Researcher: Which surface of the target does the binder cover?

Modeller: The target is a nuclear transport factor 2 family protein from Actinomycetes, and the binder, a nanobody, covers a helix and the neighbouring strands. All structures here are computed, and every outcome reflects a prediction, not a measured affinity.

Researcher: These are the sequences, numbered sequentially along each chain, without an antibody numbering scheme.

Target: MPSNATATGPRVAGTVRPRDVSSLPRARPARWTGCMTDQISREDRRVAESDIARLVHTYCHRLDAGDFDAVAAMFEHATWQLSSEIVTTGSAEKTAVLQEAMMLHDGKPGTRHMVSNLVVDVAGDGQTARSLSYVLTSQVAPGFPLQLISQARYEDTFSNRNGQWRFASRVVHSDGVGDMSHHQKGAAG

Starting nanobody: QVQLQESGGGSVQAGGSLRLSCVASGSISSIKLMDWYRQAPGKQRELVAGISSRGITYYGDFVKGRFTISRDNAKNTVYLQMDSLKPEDTAVYYCAAINFPNIEVAIAYWGHGTQVTVSS

Predicted structure:
């Protein structure tokens, strides 16, 4: 989540300074010298890719915090396809889905959704984008030792509103599950 | 698994009311959401209303306060009270029971549908 998430995140080998993404400069002018109206610059494309990656990762932080209203807000203007026949459209519906689908242990699901292999493709005009990613979910909970419980892929689209990216759609492709008994209500059967 | 039976459909004039019922049977303890969807000829199926096992209700934008979803747990029945009906509400209405065997992925069990026809 949020601008208050100050990451003392993973370090690469060497002398890399800790990052503070909240202070990164943006709003650079286009640097194209050719006659290409409506196309974003390579620099603006890179910024868009970074902003989109932040959205995908912020979702995971909010979900794993059990902050389901905050997750639903990220998808306020988006469709969230739960199956070939079930697509959510409203924020109250999305919150209801999350509250019913996930168990909380002292207010937290005990999960870590770990996104990897994120590929982001921004359209040439900078107005839409798509991404594909893997997600592995681990869980630790009372009486439930650390283990992987889910493997899936996210297929996401995004729209640009006045320089601000937001989700437009999500399709989750489940590859398989492990022991879901401490995460999914009613899975203990 | 889960079996769903809708009833209460029929024909009414614009401005009228109908009450749809959906009775669930089988392995109903696993059901997390009970939804009503509708599908008119040539259109995609769309959410009308839903209710969670915790009682959270939600509605499609077109409903605009005209419909009310409720449930009776003793009868394993979900109701859709449809007031101020319009010809645009004409569709087959389907009950769906929804479970989540996976994070963020749903399985839906569907009823056979009940026809609602609203004449002008």

Each variant is compared with the parent, the best design so far. What happens with p.Tyr58Asn in CDR2 plus p.Ile103Gly in CDR3?

Modeller: Predicted affinity falls. In the parent, Tyr58 lies against the target helix at Ala92, Glu93 and Ala96, while Ile103 meets target His113, Thr137, Ile149, Met180 and His183. Both replacements remove packing surface, but the variant cannot be placed reliably, and either could be responsible.

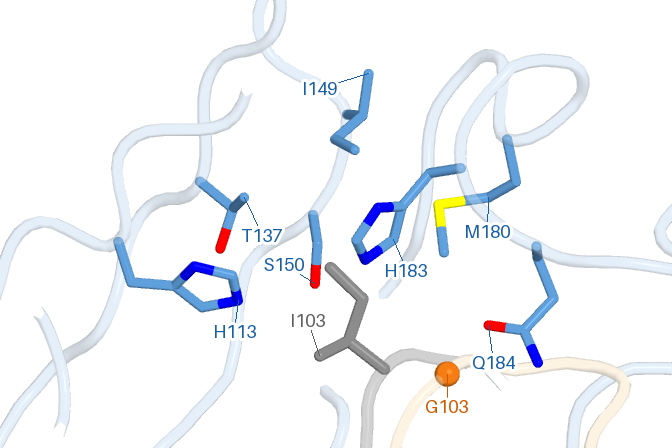
The p.Ile103Gly site near target His113, Thr137 and Ile149, with the old side chain gray, the new residue orange and target residues blue. The close-ups each come from a single predicted structure, whose polar contacts are dashed; the text goes by what most predictions agree on, which may be fewer bonds.

Researcher: And p.Ser53Leu, in CDR2?

Modeller: The calculation is indifferent. Serine hydrogen-bonds to target Glu100 through both side chain and backbone. Leucine keeps the backbone bond and packs against the glutamate, so the hydroxyl seems dispensable.

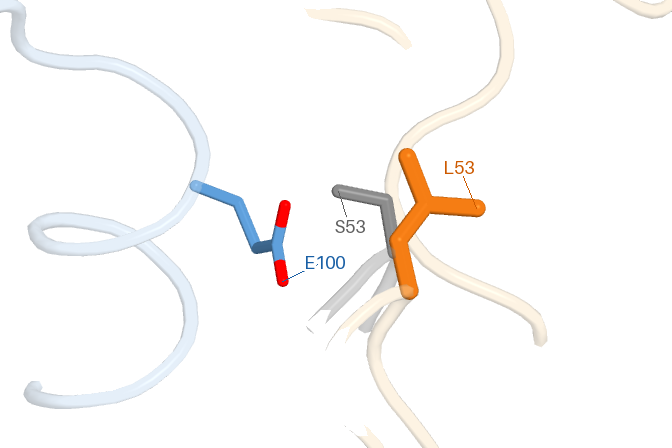
The p.Ser53Leu replacement beside target Glu100.

Researcher: What about p.Pro101Leu in CDR3?

Modeller: Predicted affinity holds steady. Like proline, leucine only grazes target Val177 and Gln184. Nearby, binder Ile103 gains target Met102 but loses Thr137 and Ile149, perhaps an even trade.

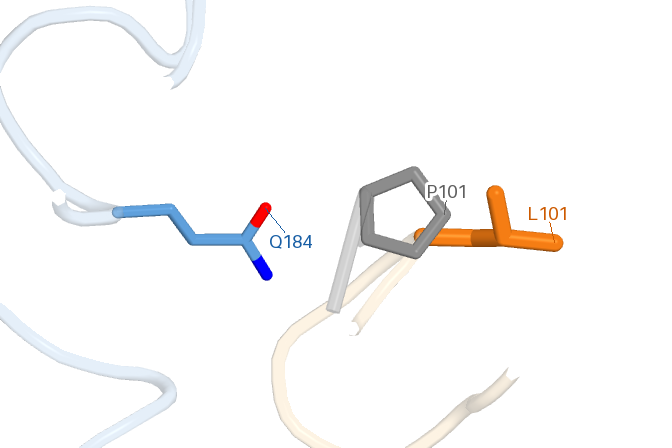
The p.Pro101Leu replacement with target Gln184.

Researcher: Further along CDR3, how does p.Ala106Tyr fare?

Modeller: The modelled interface deteriorates. Alanine rests on target Leu82, and their backbones share a hydrogen bond. No trustworthy pose emerges with tyrosine, whose ring may be too bulky so close to the strand.

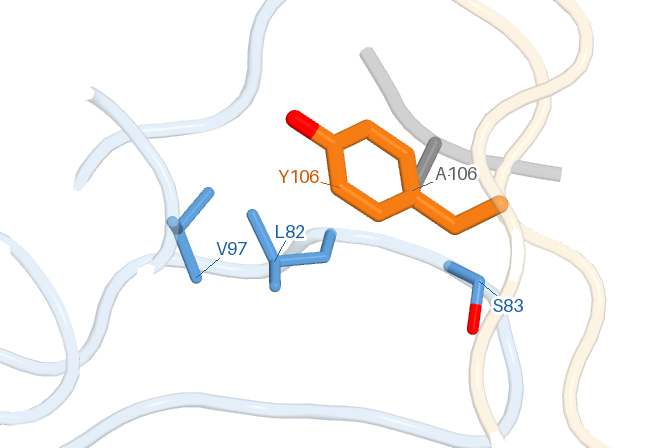
The p.Ala106Tyr site with target Leu82, Ser83 and Val97.

Researcher: Does p.Arg54Phe in CDR2 change anything?

Modeller: The modelled interaction is about as strong. Phenylalanine keeps arginine's backbone bond to target Glu100, removes a positive charge near target Lys185, and packs against both residues and Gln99. Contacts lost in CDR3 may offset this.

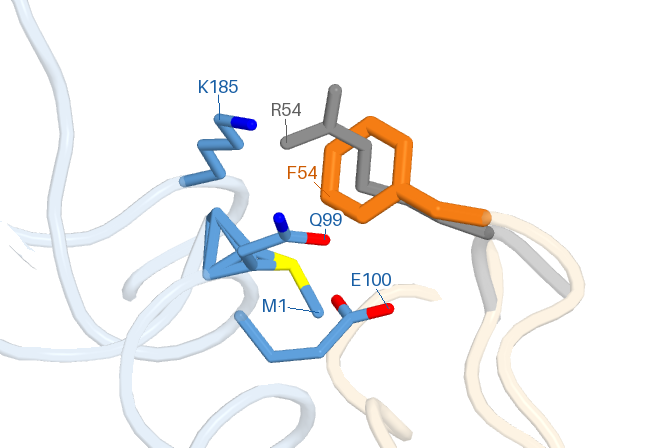
The p.Arg54Phe replacement among target Gln99, Glu100 and Lys185.

Researcher: What does p.Val105His do in CDR3?

Modeller: Predicted affinity rises, and this becomes the parent. Valine touches target Val172, whereas histidine packs against target Ser174 and hydrogen-bonds to it, as binder Asn102 lets go of that serine. Binder Ile103 also gains target Trp80 and Val97, so the benefit may come partly from the loop resettling.

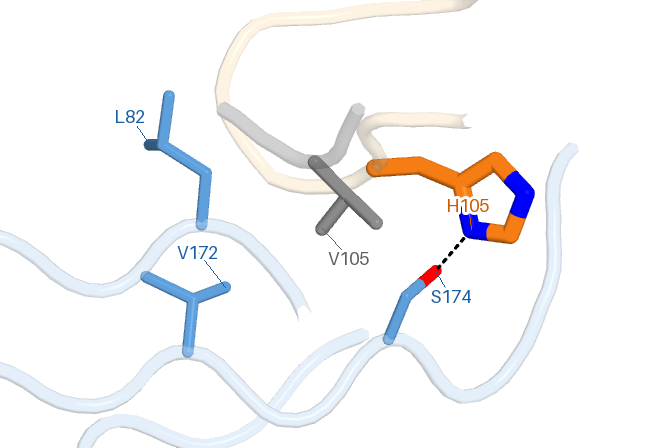
The p.Val105His replacement near target Val172 and Ser174.

Researcher: And p.Tyr58Asn alone?

Modeller: The modelled interaction gets much weaker, with no dependable pose. A short amide probably cannot replace the broad ring covering target Ala92, Glu93 and Ala96.

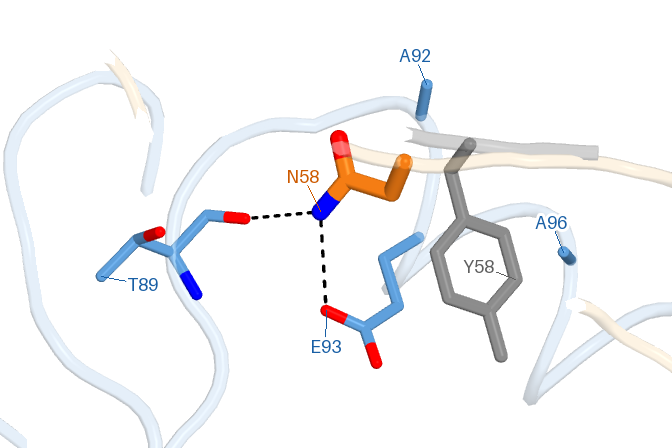
The p.Tyr58Asn site by target Ala92, Glu93 and Ala96.

Researcher: Suppose p.Lys32Asn in CDR1 accompanies p.Phe100Tyr in CDR3.

Modeller: That pair is disfavored by the calculation. Lysine packs on target Glu100 and bonds to the backbone of target Lys185; asparagine merely brushes Glu100. Tyrosine keeps phenylalanine's contacts with target Leu82 and Val97, but loses Ala101 and a backbone bond to Gln184. The binder also shifts, and the two effects cannot be separated.

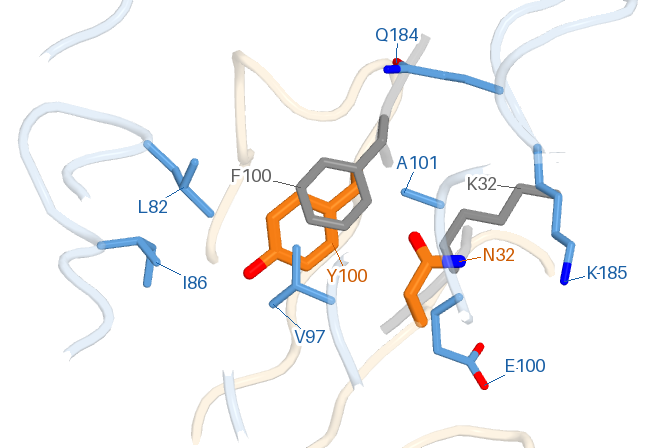
The p.Lys32Asn and p.Phe100Tyr replacements with target Val97, Glu100, Ala101 and Lys185.

Researcher: How about p.Ile103Leu?

Modeller: Predicted affinity falls. Both isomers sit among target Trp80, Leu98 and Ala101, with leucine exchanging Val97 for Leu63. Such similar hydrophobic contacts do not explain the drop.

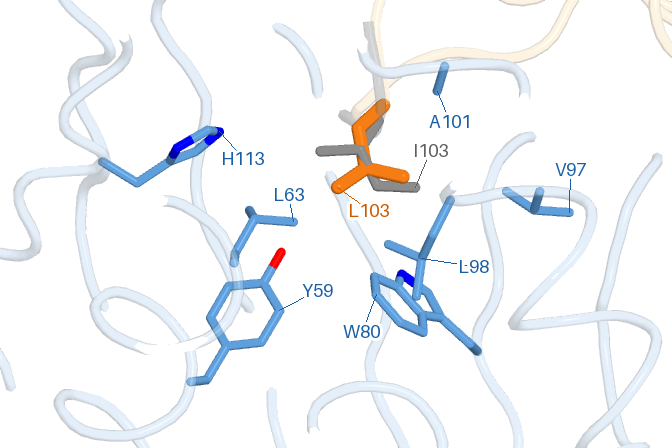
The p.Ile103Leu replacement among target Leu63, Trp80, Val97 and Leu98.

Researcher: What comes of p.Tyr58Ser?

Modeller: The modelled interface deteriorates sharply, and the binder's placement becomes uncertain. Serine offers a hydroxyl without the ring, which suggests that tyrosine's value lies in covering the target helix.

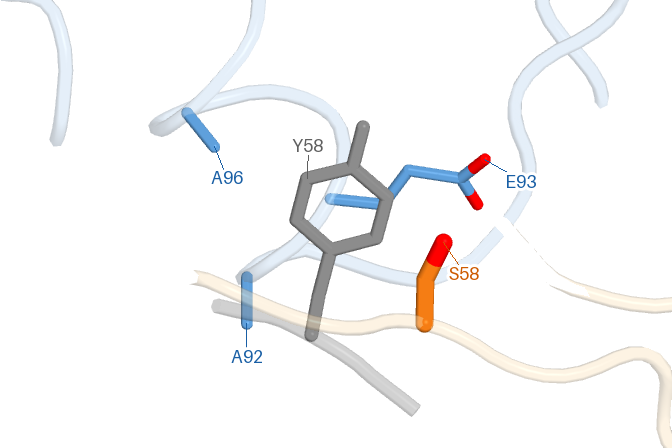
The p.Tyr58Ser site facing target Ala92, Glu93 and Ala96.

Researcher: And p.Pro101Leu, now alongside His105?

Modeller: The modelled interaction gets stronger, so leucine is carried forward. Proline scarcely reaches the target, while leucine now packs on target Val177, and binder Glu104 gains a hydrogen bond to target His113. The parent differs from the starting design only at position 105, so histidine may position the loop to make use of leucine.

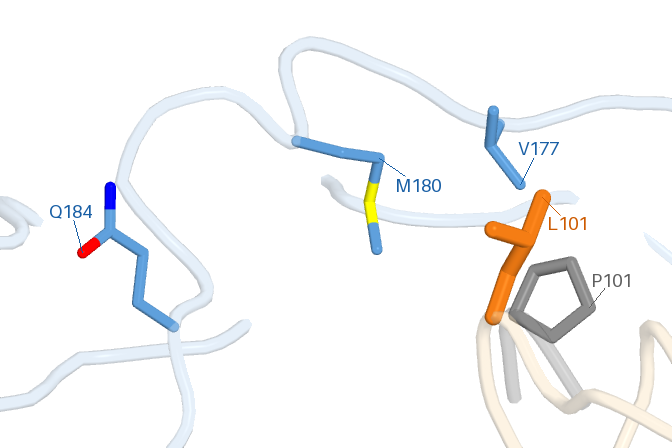
The p.Pro101Leu replacement near target Val177, Met180 and Gln184.

Researcher: What about p.Asn102Thr with p.Ala106Leu, both in CDR3?

Modeller: The calculation favors them, and both join the parent. Threonine gives up asparagine's hydrogen bond to target Ser150 and rests against Met180 and His183. Alanine has only glancing contacts in this parent, whereas leucine packs on target Leu82, Ser83 and Ile86. A flexible aliphatic chain may fit where tyrosine's ring does not, though neither replacement earns separate credit.

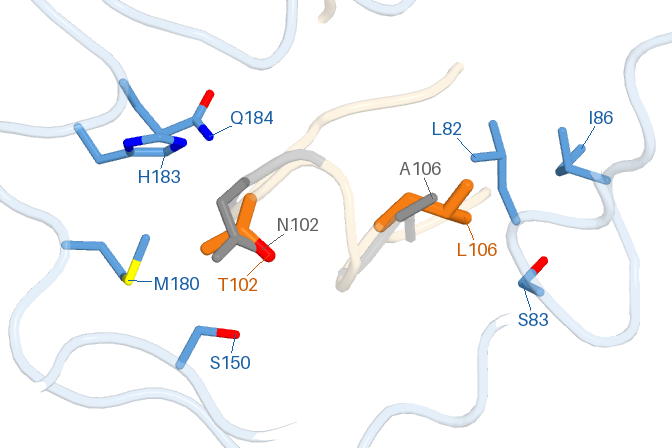
The p.Asn102Thr and p.Ala106Leu replacements with target Leu82, Ile86, Ser150 and Met180.

Researcher: In CDR2, how do p.Ser52Tyr and p.Ser53Asn fare together?

Modeller: Predicted affinity falls steeply. Both serines contact target Glu100. Tyrosine instead meets target Glu93, Ala96 and Val97, and asparagine holds no lasting contact. The binder moves, and its residues 53 and 54 lose their backbone bonds to Glu100. The larger ring may push the loop away, but it is not tested alone.

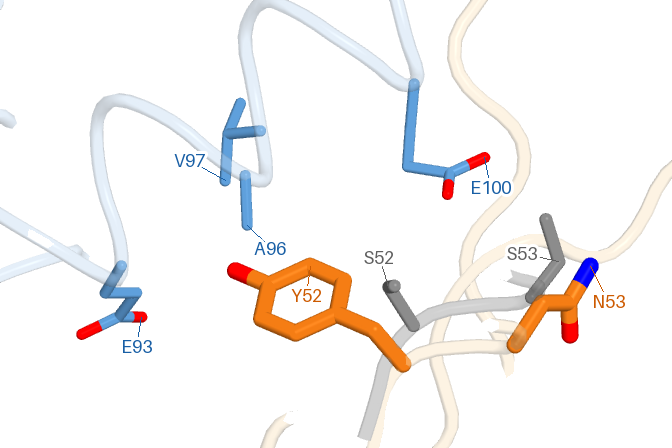
The p.Ser52Tyr and p.Ser53Asn replacements near target Glu93, Ala96, Val97 and Glu100.

Researcher: And p.Ile103Leu combined with p.His105Phe?

Modeller: The modelled interface is essentially unchanged. Leucine keeps isoleucine's contacts and adds target Leu63. Phenylalanine retains histidine's packing on target Val177 and swaps Ser174 for Gly176. Either ring may serve, although opposing effects could be cancelling.

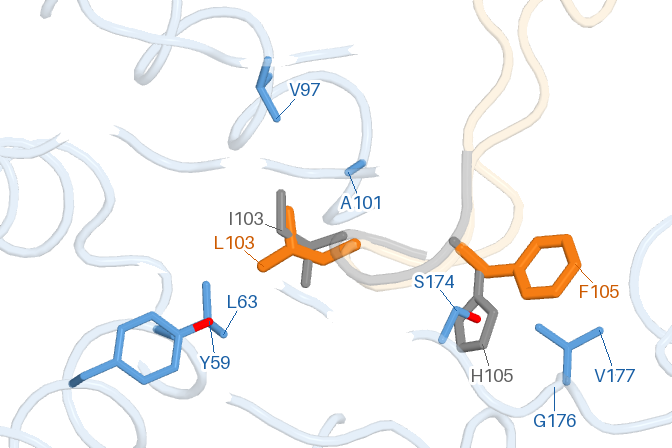
The p.Ile103Leu and p.His105Phe replacements with target Leu63, Ser174, Gly176 and Val177.

Researcher: What happens with p.Ser53Arg and p.Thr102Arg?

Modeller: They are strongly disfavored by the calculation. Despite its opposite charge, Arg53 hardly meets target Glu100, and serine's hydrogen bonds are gone. Arg102 loses threonine's packing on target Met180 and His183 and only skims Gln184. The binder shifts, breaking its Glu104 bond to target His113. One or both long, charged chains may be hard to accommodate.

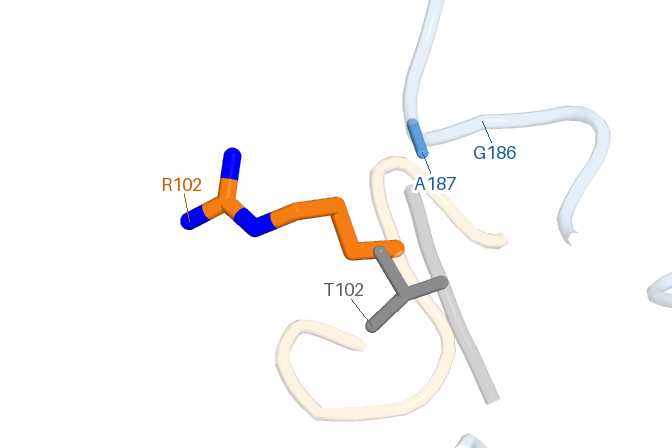
The p.Thr102Arg replacement near target Gly186 and Ala187, with the old binder superposed on the new pose.

Researcher: And p.Ser52Pro together with p.Ile103Leu?

Modeller: The modelled interface improves, and both are kept. Proline retains serine's contact with target Glu100 and adds Ala96, which binder Ile56 releases. Leucine again adds target Leu63. Proline's compact ring may suit the helix and steady CDR2, but it is never tested alone, and leucine by itself is disfavored in an earlier parent.

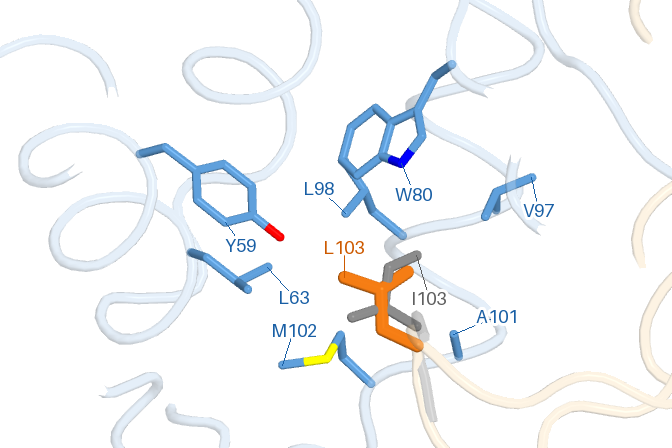
The p.Ile103Leu replacement among target Leu63, Trp80, Leu98 and Met102.

Researcher: Which design is best overall?

Modeller: That last variant, with a confidently modelled interface and predicted affinity far above the starting design's. It carries p.Ser52Pro, p.Pro101Leu, p.Asn102Thr, p.Ile103Leu, p.Val105His and p.Ala106Leu.

Final nanobody: QVQLQESGGGSVQAGGSLRLSCVASGSISSIKLMDWYRQAPGKQRELVAGIPSRGITYYGDFVKGRFTISRDNAKNTVYLQMDSLKPEDTAVYYCAAINFLTLEHLIAYWGHGTQVTVSS

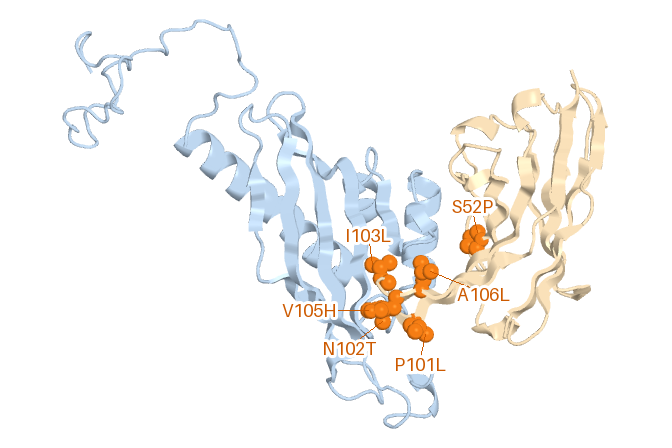
The final complex, with the target pale blue, the binder pale orange and side chains that differ from the start as orange spheres.

Researcher: So what does this target want from a binder?

Modeller: Along the target helix, the predictions favor the binder's Tyr58 ring over Ala92, Glu93 and Ala96, a compact residue at binder position 52, and backbone hydrogen bonds from positions 53 and 54 to target Glu100.

In CDR3, they favor mostly hydrophobic packing: Phe100 against the helix, Leu101 on target Val177, an aliphatic chain at 103 beside target Trp80 and Leu98, and Leu106 against target Leu82 and Ile86. A ring at binder position 105 suits target Ser174 and Val177, and compact Thr102 ends up against target Ile149 and Ser150. Binder Glu104 supplies hydrogen bonds to target His113 and Tyr154, though it is never varied.

The predictions argue against small polar residues at binder position 58, tyrosine at 106, and the pairings of Asn32 with Tyr100, Tyr52 with Asn53, and Arg53 with Arg102. Leucine at 101 or 103 is favored only in some combinations, so each is best judged with the rest of the binder in place.